# Reviewing a nanobody against a Sphingobium DUF3240 protein

The target is a DUF3240 domain-containing protein from Sphingobium, possibly just one domain of it. Its site is mostly helical, with some adjoining loop, and mixes charged and nonpolar residues. The binder is a 116-residue nanobody.

Target sequence: MSRLVLTIFCAASDGQTIAAALRDALDAPVHLRREDVLGRDFGDAGTGERVAGTLLRMAVEVEIMARQVAEAVETARRARRRLPFRWRTVAMLDGGRVE

Starting binder: QVQLVESGGGLVRTGGSLRLSCAASGSSLITYNIKWYRQAPGLQREWIATIRFKGENYYASSVEGRFTGSRENEETVYLYLNNLEPEDTAVYYCEVYLKRTGAYYWGQGTQVTVSS

Modelled complex:
């Protein structure tokens, strides 16, 4: 019924793998954005990130139905190697594709 | 026109087993992910399994280890429900998204009732 935008914020090294898994499970295009994140989550930061003080992250974004949220998150969990990710959904008011 | 029909539900005791079927008419399912959901009274549909076209199947944590999906043929998939518990009582649905039509399809569901 209503559409959501799911965004997964993961380590940059996991982004492509998570995106491919979501595309295949959900039959949907997946958008990727590289992000530099200022933050305190150094528990999952590499040596270069600790020195720079900026986390390298990937935002992995897909449009889904509400019933698909649990599957999408499980898909990402299984696809990641070992690093944690954050996720959220936001409701879409309207959207489409122009041919 | 594509129709999906779920079957194989019934009344079983705690610890029992059932085999659910999802059969398609009007299209082959061979290249598609088939998703299983269930809905208990008063609750929203809960995703429980994805029978993947390629790769290993995925399961919700509430059913992993107890439920197993498999493909029978181009038009039918199964979901094996083992070690059933009363909280598994629900109407079970299969769903597919067909790229050809751009739509989701599911059936009327099959009732599973697990008694103490």
């Amino acid at each position: 019924m209503s559409r959501l935008v799911l965004t997964i914020f993961c380590a940059a090294s996991d982004g492509q793998t998570i995106a491919a898994a979501l595309r295949d499970a959900l039959d949907a295009p997946v958008h990727l954005r590289r992000e530099d994140v200022l933050g305190r989550d150094f528990g999952d930061a590499g040596t270069g990130e600790r020195v720079a003080g900026t986390l390298l992250r990937m935002a992995v974004e897909v449009e889904i139905m509400a019933r698909q949220v649990a599957e999408a998150v499980e898909t990402a969990r299984r696809a990641r190697r070992r690093l944690p990710f954050r996720w959220r959904t936001v409701a879409m008011l309207d959207g489409g594709r122009v041919e | 026109q594509v129709q999906l029909v779920e079957s194989g539900g019934g009344l079983v005791r705690t610890g029992g087993s059932l085999r659910l079927s999802c059969a398609a008419s009007g299209s082959s399912l061979i290249t598609y992910n088939i998703k299983w959901y269930r809905q208990a009274p008063g609750l929203q549909r809960e995703w429980i399994a994805t029978i993947r076209f390629k790769g290993e199947n995925y399961y919700a944590s509430s059913v992993e280890g107890r439920f197993t999906g498999s493909r029978e043929n181009e038009e039918t998939v199964y979901l094996y429900l083992n070690n059933l518990e009363p909280e598994d009582t629900a109407v079970y649905y299969c769903e597919v998204y067909l790229k050809r039509t751009g739509a989701y399809y599911w059936g009327q569901g099959t009732q599973v009732t697990v008694s103490s």

Numbering is sequential along each chain and follows no antibody scheme. All structures and binding outcomes here are computed, not measured.

One part of the site spans target D24 to D27, and the other runs from M65 to R78. The starting binder meets the first with CDR1 and CDR3, and the second with all three CDRs and framework residues Y37, W47 and E64. Every swap is made in the binder, and each trial is compared with the parent sequence, the best design up to that point.

## Trial 1: F53K

F53, in CDR2, has no consistent contact with the target. Predicted binding improves after F53K, and the variant becomes the parent sequence. K53 forms a salt bridge with target D27, so the gain probably comes from placing a flexible, positive side chain within reach of that carboxylate.

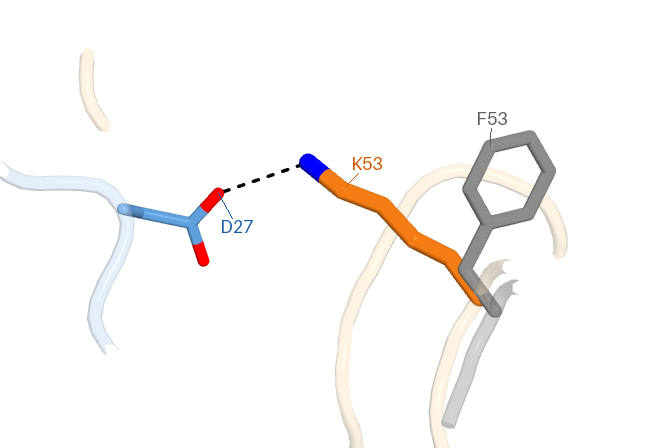
F53K beside target D27, with the old side chain gray, the new one orange and target residues blue. Throughout, dashed lines are the polar contacts of just the one model drawn; only those that persist from model to model count as bonds in the text.

## Trial 2: K35R/K99Q/Y104F

In CDR1, K35 hydrogen-bonds to the backbone of target A25 and forms a salt bridge with E71. In CDR3, K99 rests against target D27, while Y104 lies along M65, R67 and Q68, hydrogen-bonding to Q68. According to the model, K35R/K99Q/Y104F sharply decreases binding, and it is dropped.

R35 and Q99 keep their predecessors' contacts, but F104 loses the hydrogen bond and binder Y97 leaves target D27. The missing hydroxyl and the lost charge at 99 are both plausible causes.

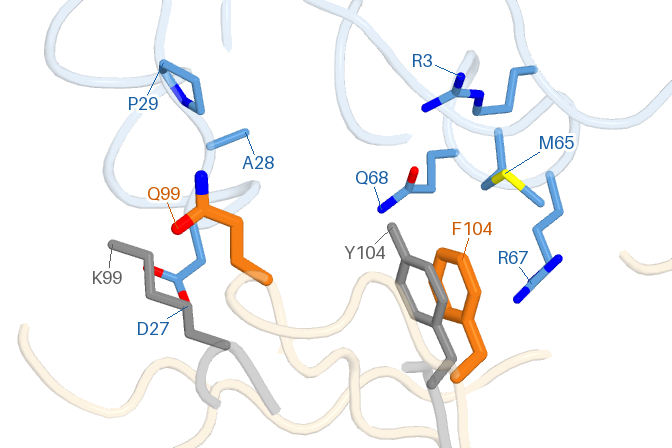
Y104F and K99Q near target D27, M65, R67 and Q68.

## Trial 3: R52L/K53R/Y97F

In CDR2, R52 has no lasting contact and K53 pairs with target D27, which Y97 in CDR3 also touches. With R52L/K53R/Y97F, the binder is predicted to bind more tightly, and all three swaps carry forward.

L52 settles against target A25, R53 keeps the salt bridge, and F97 stays against D27. Leucine's fit to a nonpolar alanine may explain the gain, though no swap is tested alone.

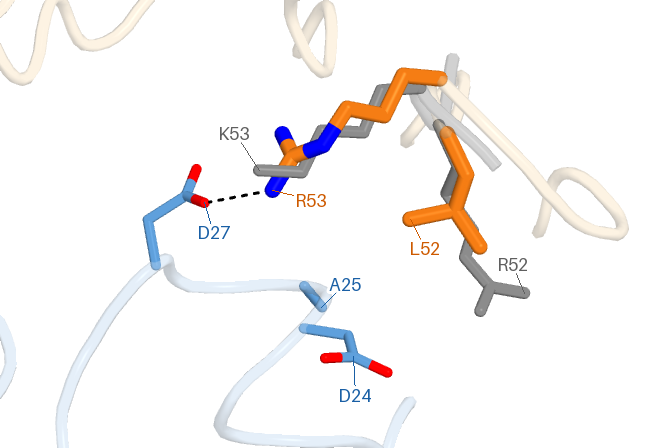
K53R and R52L beside target D24, A25 and D27.

## Trial 4: N33Q

N33, in CDR1, hydrogen-bonds to the backbone of target D24 and A25. The predicted result for N33Q is a large loss, so the parent sequence stays. The model cannot place this variant reliably. Glutamine offers the same amide on a longer side chain, which suggests that exact reach matters here.

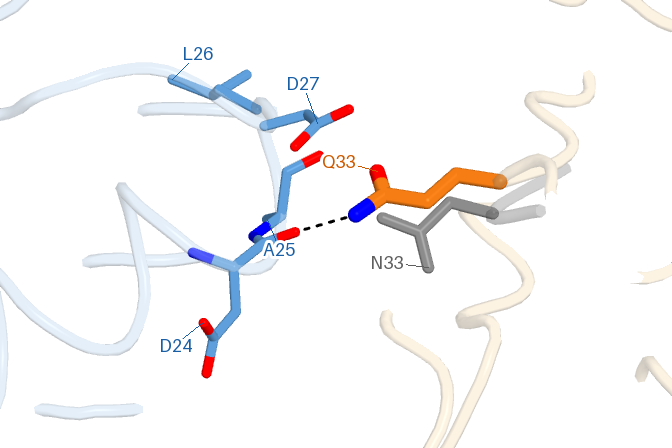
N33Q beside target D24, A25, L26 and D27.

## Trial 5: Y104T

Y104 lies against target M65 and R67 and hydrogen-bonds to Q68. With Y104T, the binder is expected to hold the target less firmly, and the swap is discarded. T104 hydrogen-bonds to R67, which binder W106 now touches too. These contacts apparently cannot replace the ring's reach to M65 and Q68.

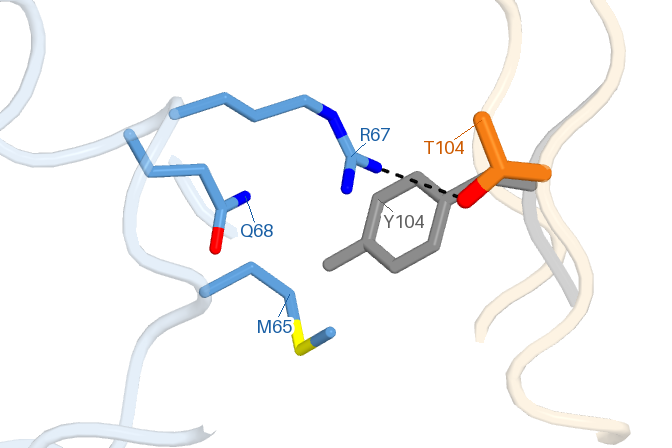
Y104T among target M65, R67 and Q68.

## Trial 6: K99N

In this parent sequence, K99 both rests against target D27 and forms a salt bridge with it. The K99N variant is a weaker predicted binder and is set aside.

N99 still touches D27, but without the charge pairing, which likely accounts for the loss. Other contacts shift as well: binder F97 moves from target D27 to Q68, and binder Y37 leaves R67.

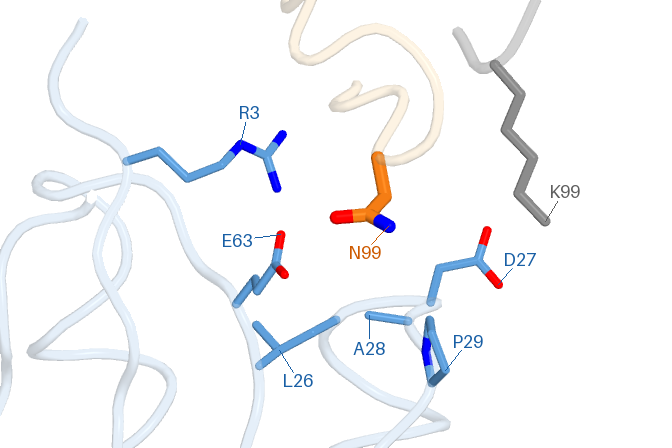
K99N near target L26, D27, A28 and P29, with the old binder laid onto the new pose.

## Trial 7: N33D

N33 donates hydrogen bonds to the target backbone at D24 and A25. Predicted binding deteriorates sharply after N33D, which is not kept. No dependable pose emerges. Aspartate matches asparagine in size, but it cannot donate those bonds and is probably repelled by target D24 and D27.

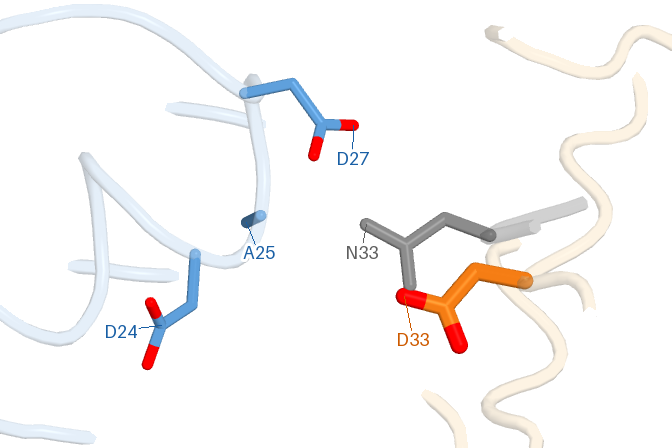
N33D beside target D24, A25 and D27.

## Trial 8: Y59I/F97V/Y104P

Y59, in CDR2, only grazes target E74. F97 rests against target D27, and Y104 contacts M65, R67 and Q68. In the model, Y59I/F97V/Y104P decreases binding, leaving the parent sequence in place.

I59 gains a backbone-mediated hydrogen bond with target R78, while V97 and P104 merely brush R67. Losing the CDR3 rings likely outweighs the new bond, though their separate effects are unknown.

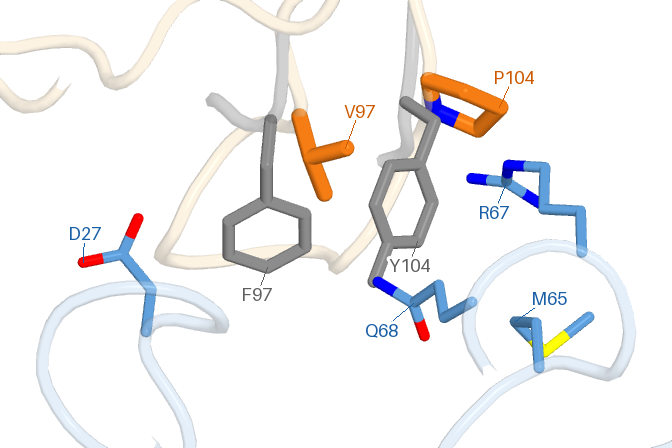
Y104P and F97V near target D27, M65, R67 and Q68.

## Trial 9: N33Y/N57W/Y104T

N33 bonds to the backbone of target D24 and A25, N57 in CDR2 has no regular partner, and Y104 meets target M65, R67 and Q68. With N33Y/N57W/Y104T, the binder is predicted to bind far more loosely, and the set is rejected.

Its placement is too uncertain to assign contacts. Y104T alone gives a smaller loss, so the bulky residues at 33 or 57 probably add to it.

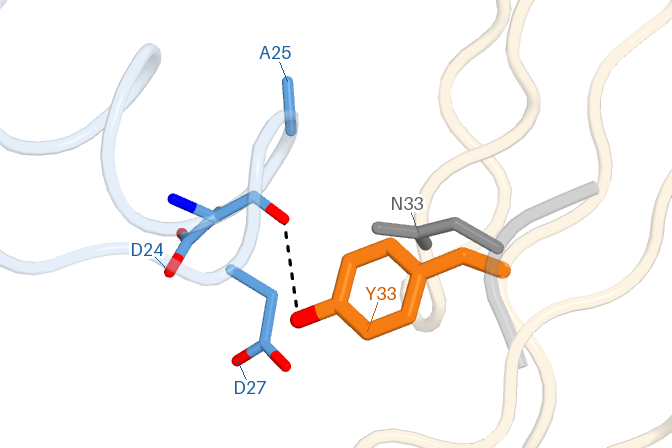
N33Y beside target D24, A25 and D27.

## Trial 10: Y104Q

Y104 spans target M65 and R67, with a hydrogen bond to Q68. The computed call for Y104Q is a large loss, and tyrosine stays.

Q104 touches only R67. Binder L52 leaves target A25, F97 leaves D27, and K99 picks up target A28 and the E63 backbone. Polarity alone seems unable to replace the ring, and this wider rearrangement may be why glutamine fares worse than threonine.

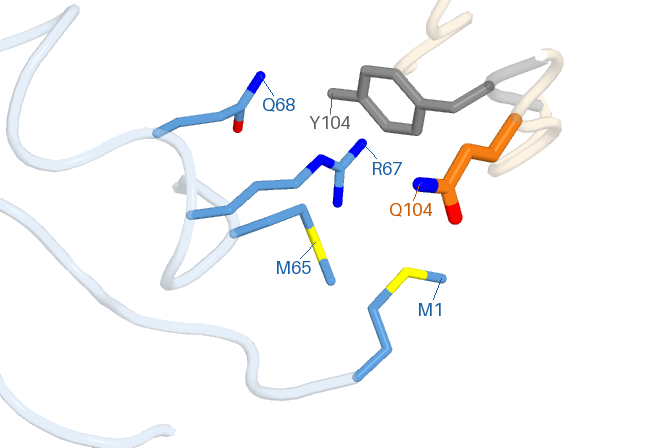
Y104Q near target M65, R67 and Q68.

## Trial 11: K35I

K35 links the two parts of the site, bonding to the target's A25 backbone and pairing with E71. With K35I, the modelled binder holds the target much less firmly, and the swap is dropped. The model settles on no trustworthy pose. Isoleucine has neither the charge nor the hydrogen-bond donor, so it probably leaves both partners unsatisfied.

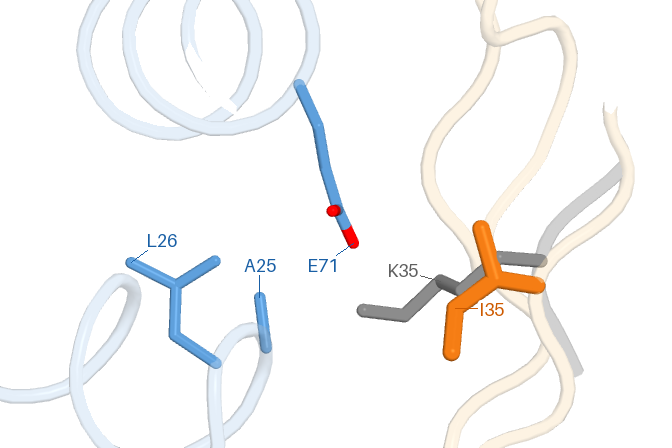
K35I beside target A25, L26 and E71.

## Trial 12: N33P/K35D/Y104N

N33 and K35 bond to the target backbone around A25, K35 also pairs with E71, and Y104 meets M65, R67 and Q68. The N33P/K35D/Y104N variant is predicted to be a far weaker binder and goes no further.

It has no reliable pose. Proline removes a donor, aspartate would face target E71 with a like charge, and asparagine lacks the ring. Any of these could contribute.

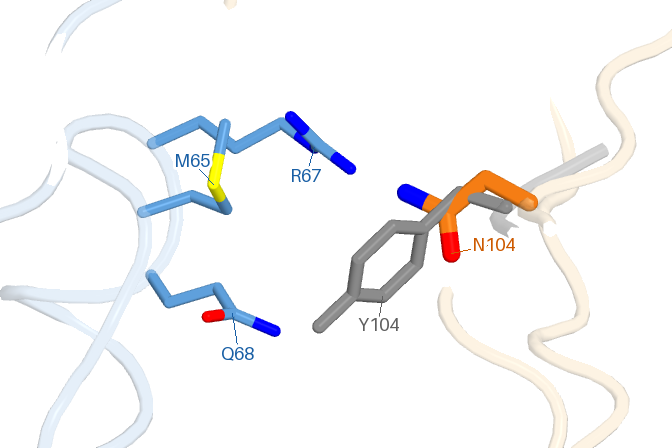
Y104N near target M65, R67 and Q68, with the variant laid onto the earlier design's pose.

## Trial 13: E95L

E95, in CDR3, forms a salt bridge with target R67. Computed binding deteriorates greatly after E95L, so glutamate is retained.

L95 finds no stable partner. Binder Y37 and W106 make new contacts with R67, but N33 loses its bond to target A25 and Y104 leaves M65. The salt bridge therefore seems to help position the wider interface.

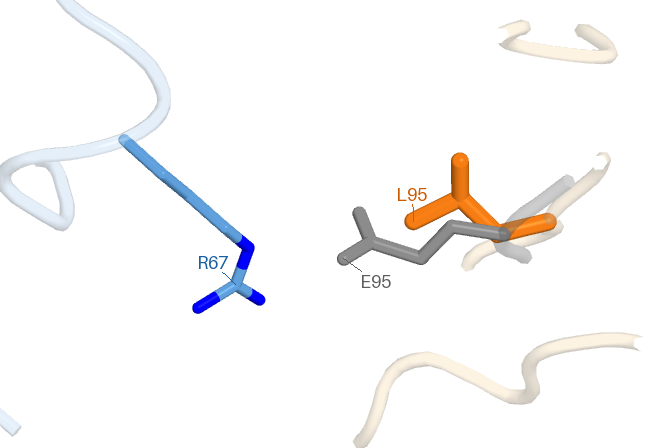
E95L beside target R67.

## Trial 14: N33Y

The N33 amide bonds to the backbone of target D24 and A25. According to the model, N33Y alone greatly decreases binding, and it is not adopted. The complex cannot be predicted with confidence, perhaps because the ring crowds the target backbone. This swap could by itself account for the result of trial 9.

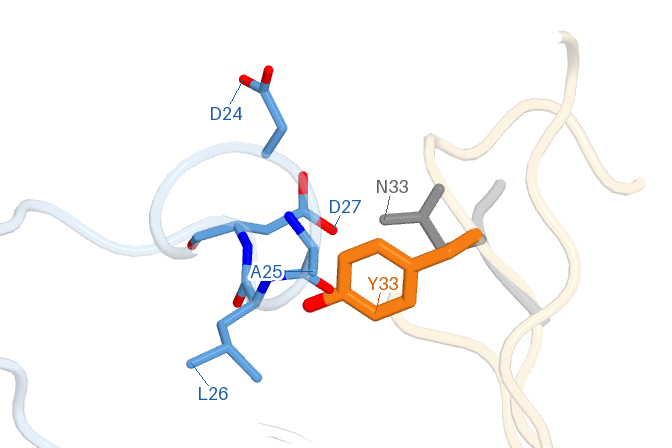
N33Y near target D24 to D27, with the variant laid onto the earlier design's pose.

## Trial 15: N33K

N33 bonds to target D24 and A25 through their backbone, close to acidic D27. With N33K, the binder is expected to bind much more loosely, and the parent sequence stands.

K33 keeps the backbone bonds and adds a salt bridge with D27. However, binder R53 loses its own bridge to D27, L52 leaves target A25, and Y58 trades target T75 for E71. The longer side chain appears to displace CDR2, costing more than it gains.

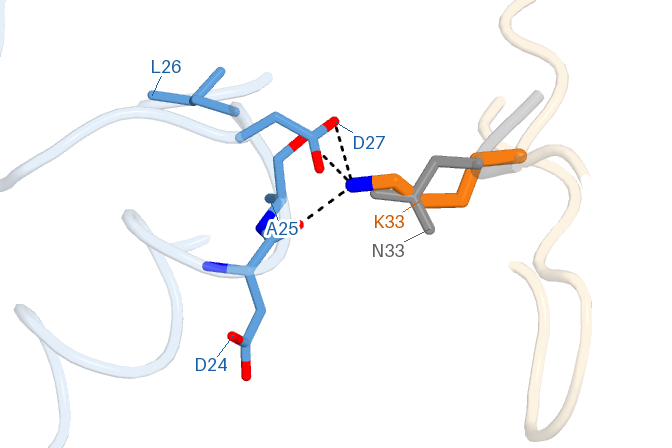
N33K beside target D24, A25, L26 and D27.

## Trial 16: N33Y/K35L/Y104F

N33 and K35 bond to the target backbone near A25, K35 pairs with E71, and Y104 lies by M65 and R67 while bonding to Q68. The prediction for N33Y/K35L/Y104F is a large loss, and none of it is kept.

No credible pose is found. N33Y already has that effect alone, so the trial says little about the other swaps.

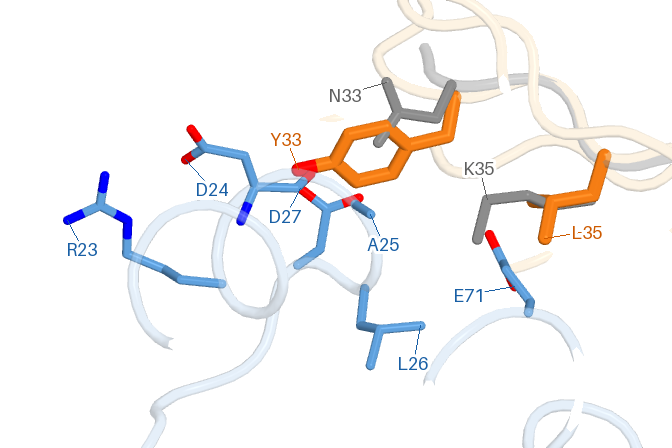
N33Y and K35L near target D24, A25, D27 and E71, with the variant laid onto the earlier design's pose.

## Trial 17: Y58I

Y58, in CDR2, lies against target T75 and R78. With Y58I, the binder is predicted to hold the target more firmly, and this becomes the parent sequence.

I58 rests against target E74 and T75. In the new parent sequence, binder E56 and N57 also engage R78. A compact, branched side chain may fit the helix better and leave R78 accessible to polar partners.

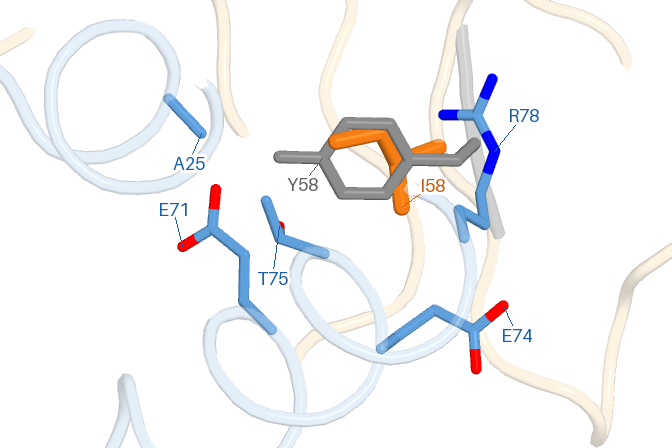
Y58I near target E71, E74, T75 and R78.

## Trial 18: N33S

N33 now hydrogen-bonds to target D27 as well as the D24 and A25 backbone. The N33S variant is a weaker predicted binder and is not carried forward.

S33 makes only glancing contact with those residues, and binder F97 and K99 no longer rest against D27. Serine is probably too short to make the bonds. It adds neither bulk nor charge, which may explain why it costs less than the other replacements here.

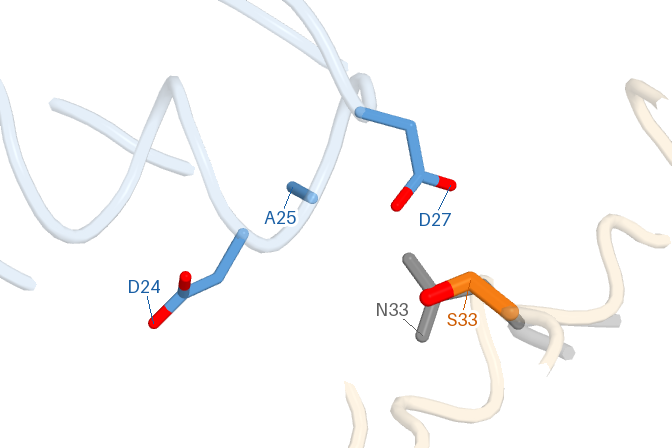
N33S beside target D24, A25 and D27.

## Trial 19: R53Y/E56D/Y104L

In CDR2, R53 forms a salt bridge with target D27, and E56 with target R78. Y104 touches target M65 and bonds to Q68. Predicted binding deteriorates sharply after R53Y/E56D/Y104L, and the parent sequence is unchanged.

Y53 and D56 have no persistent contacts, and L104 touches only R67. Lost charge at 53, shorter reach at 56 and the missing tyrosine at 104 may each play a part.

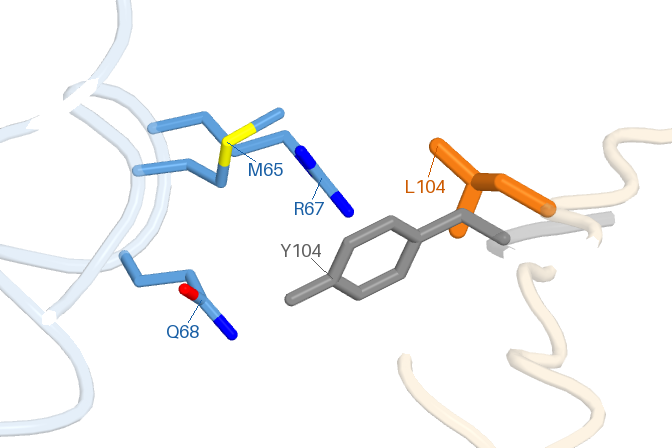
Y104L among target M65, R67 and Q68.

## The resulting design

The best design comes from trial 17 and differs from the start by R52L/F53R/Y58I/Y97F. Its predicted binding is far better than the starting binder's, and its interface is modelled with confidence.

Final binder: QVQLVESGGGLVRTGGSLRLSCAASGSSLITYNIKWYRQAPGLQREWIATILRKGENIYASSVEGRFTGSRENEETVYLYLNNLEPEDTAVYYCEVFLKRTGAYYWGQGTQVTVSS

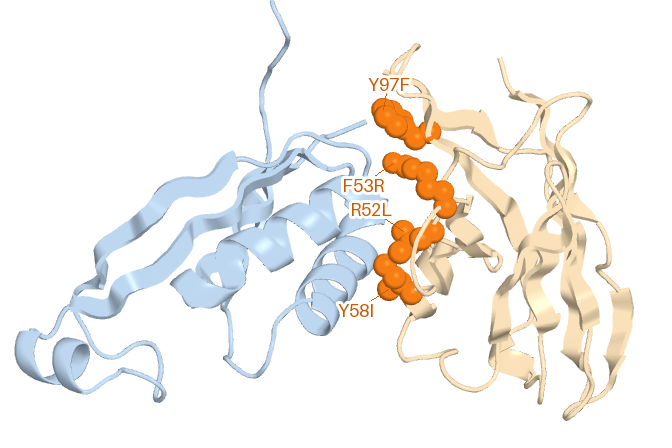
The final complex, with the target pale blue, the binder pale orange and side chains that differ from the start as orange spheres.

## What this target wants

The predictions favor keeping binder N33 and K35 against the target backbone at D24 and A25. Position 33 appears to need a neutral amide of asparagine's length, since every replacement tried fares worse. Position 35 suits a long, positive donor that also reaches target E71. Arginine keeps those contacts, but is tested only within a losing combination.

They also favor complementary charges: lysine or arginine at binder 53 and lysine at 99 for target D27, and glutamate at 95 for target R67. Binder E56 pairs with target R78, though its contribution is not isolated.

Tyrosine is preferred at binder 104, where it touches target M65 and bonds to Q68, and isoleucine beats tyrosine at 58, against target E74 and T75. Binder L52 and F97 are supported only as part of a combined gain. Framework Y37, W47 and E64 and CDR2 T50 also meet the target but remain untested.

The predictions argue against changing the size or charge of 33, putting nonpolar residues at 35 or 95, neutralizing 99, or removing the ring at 104. They also caution against adding a salt bridge that displaces existing contacts.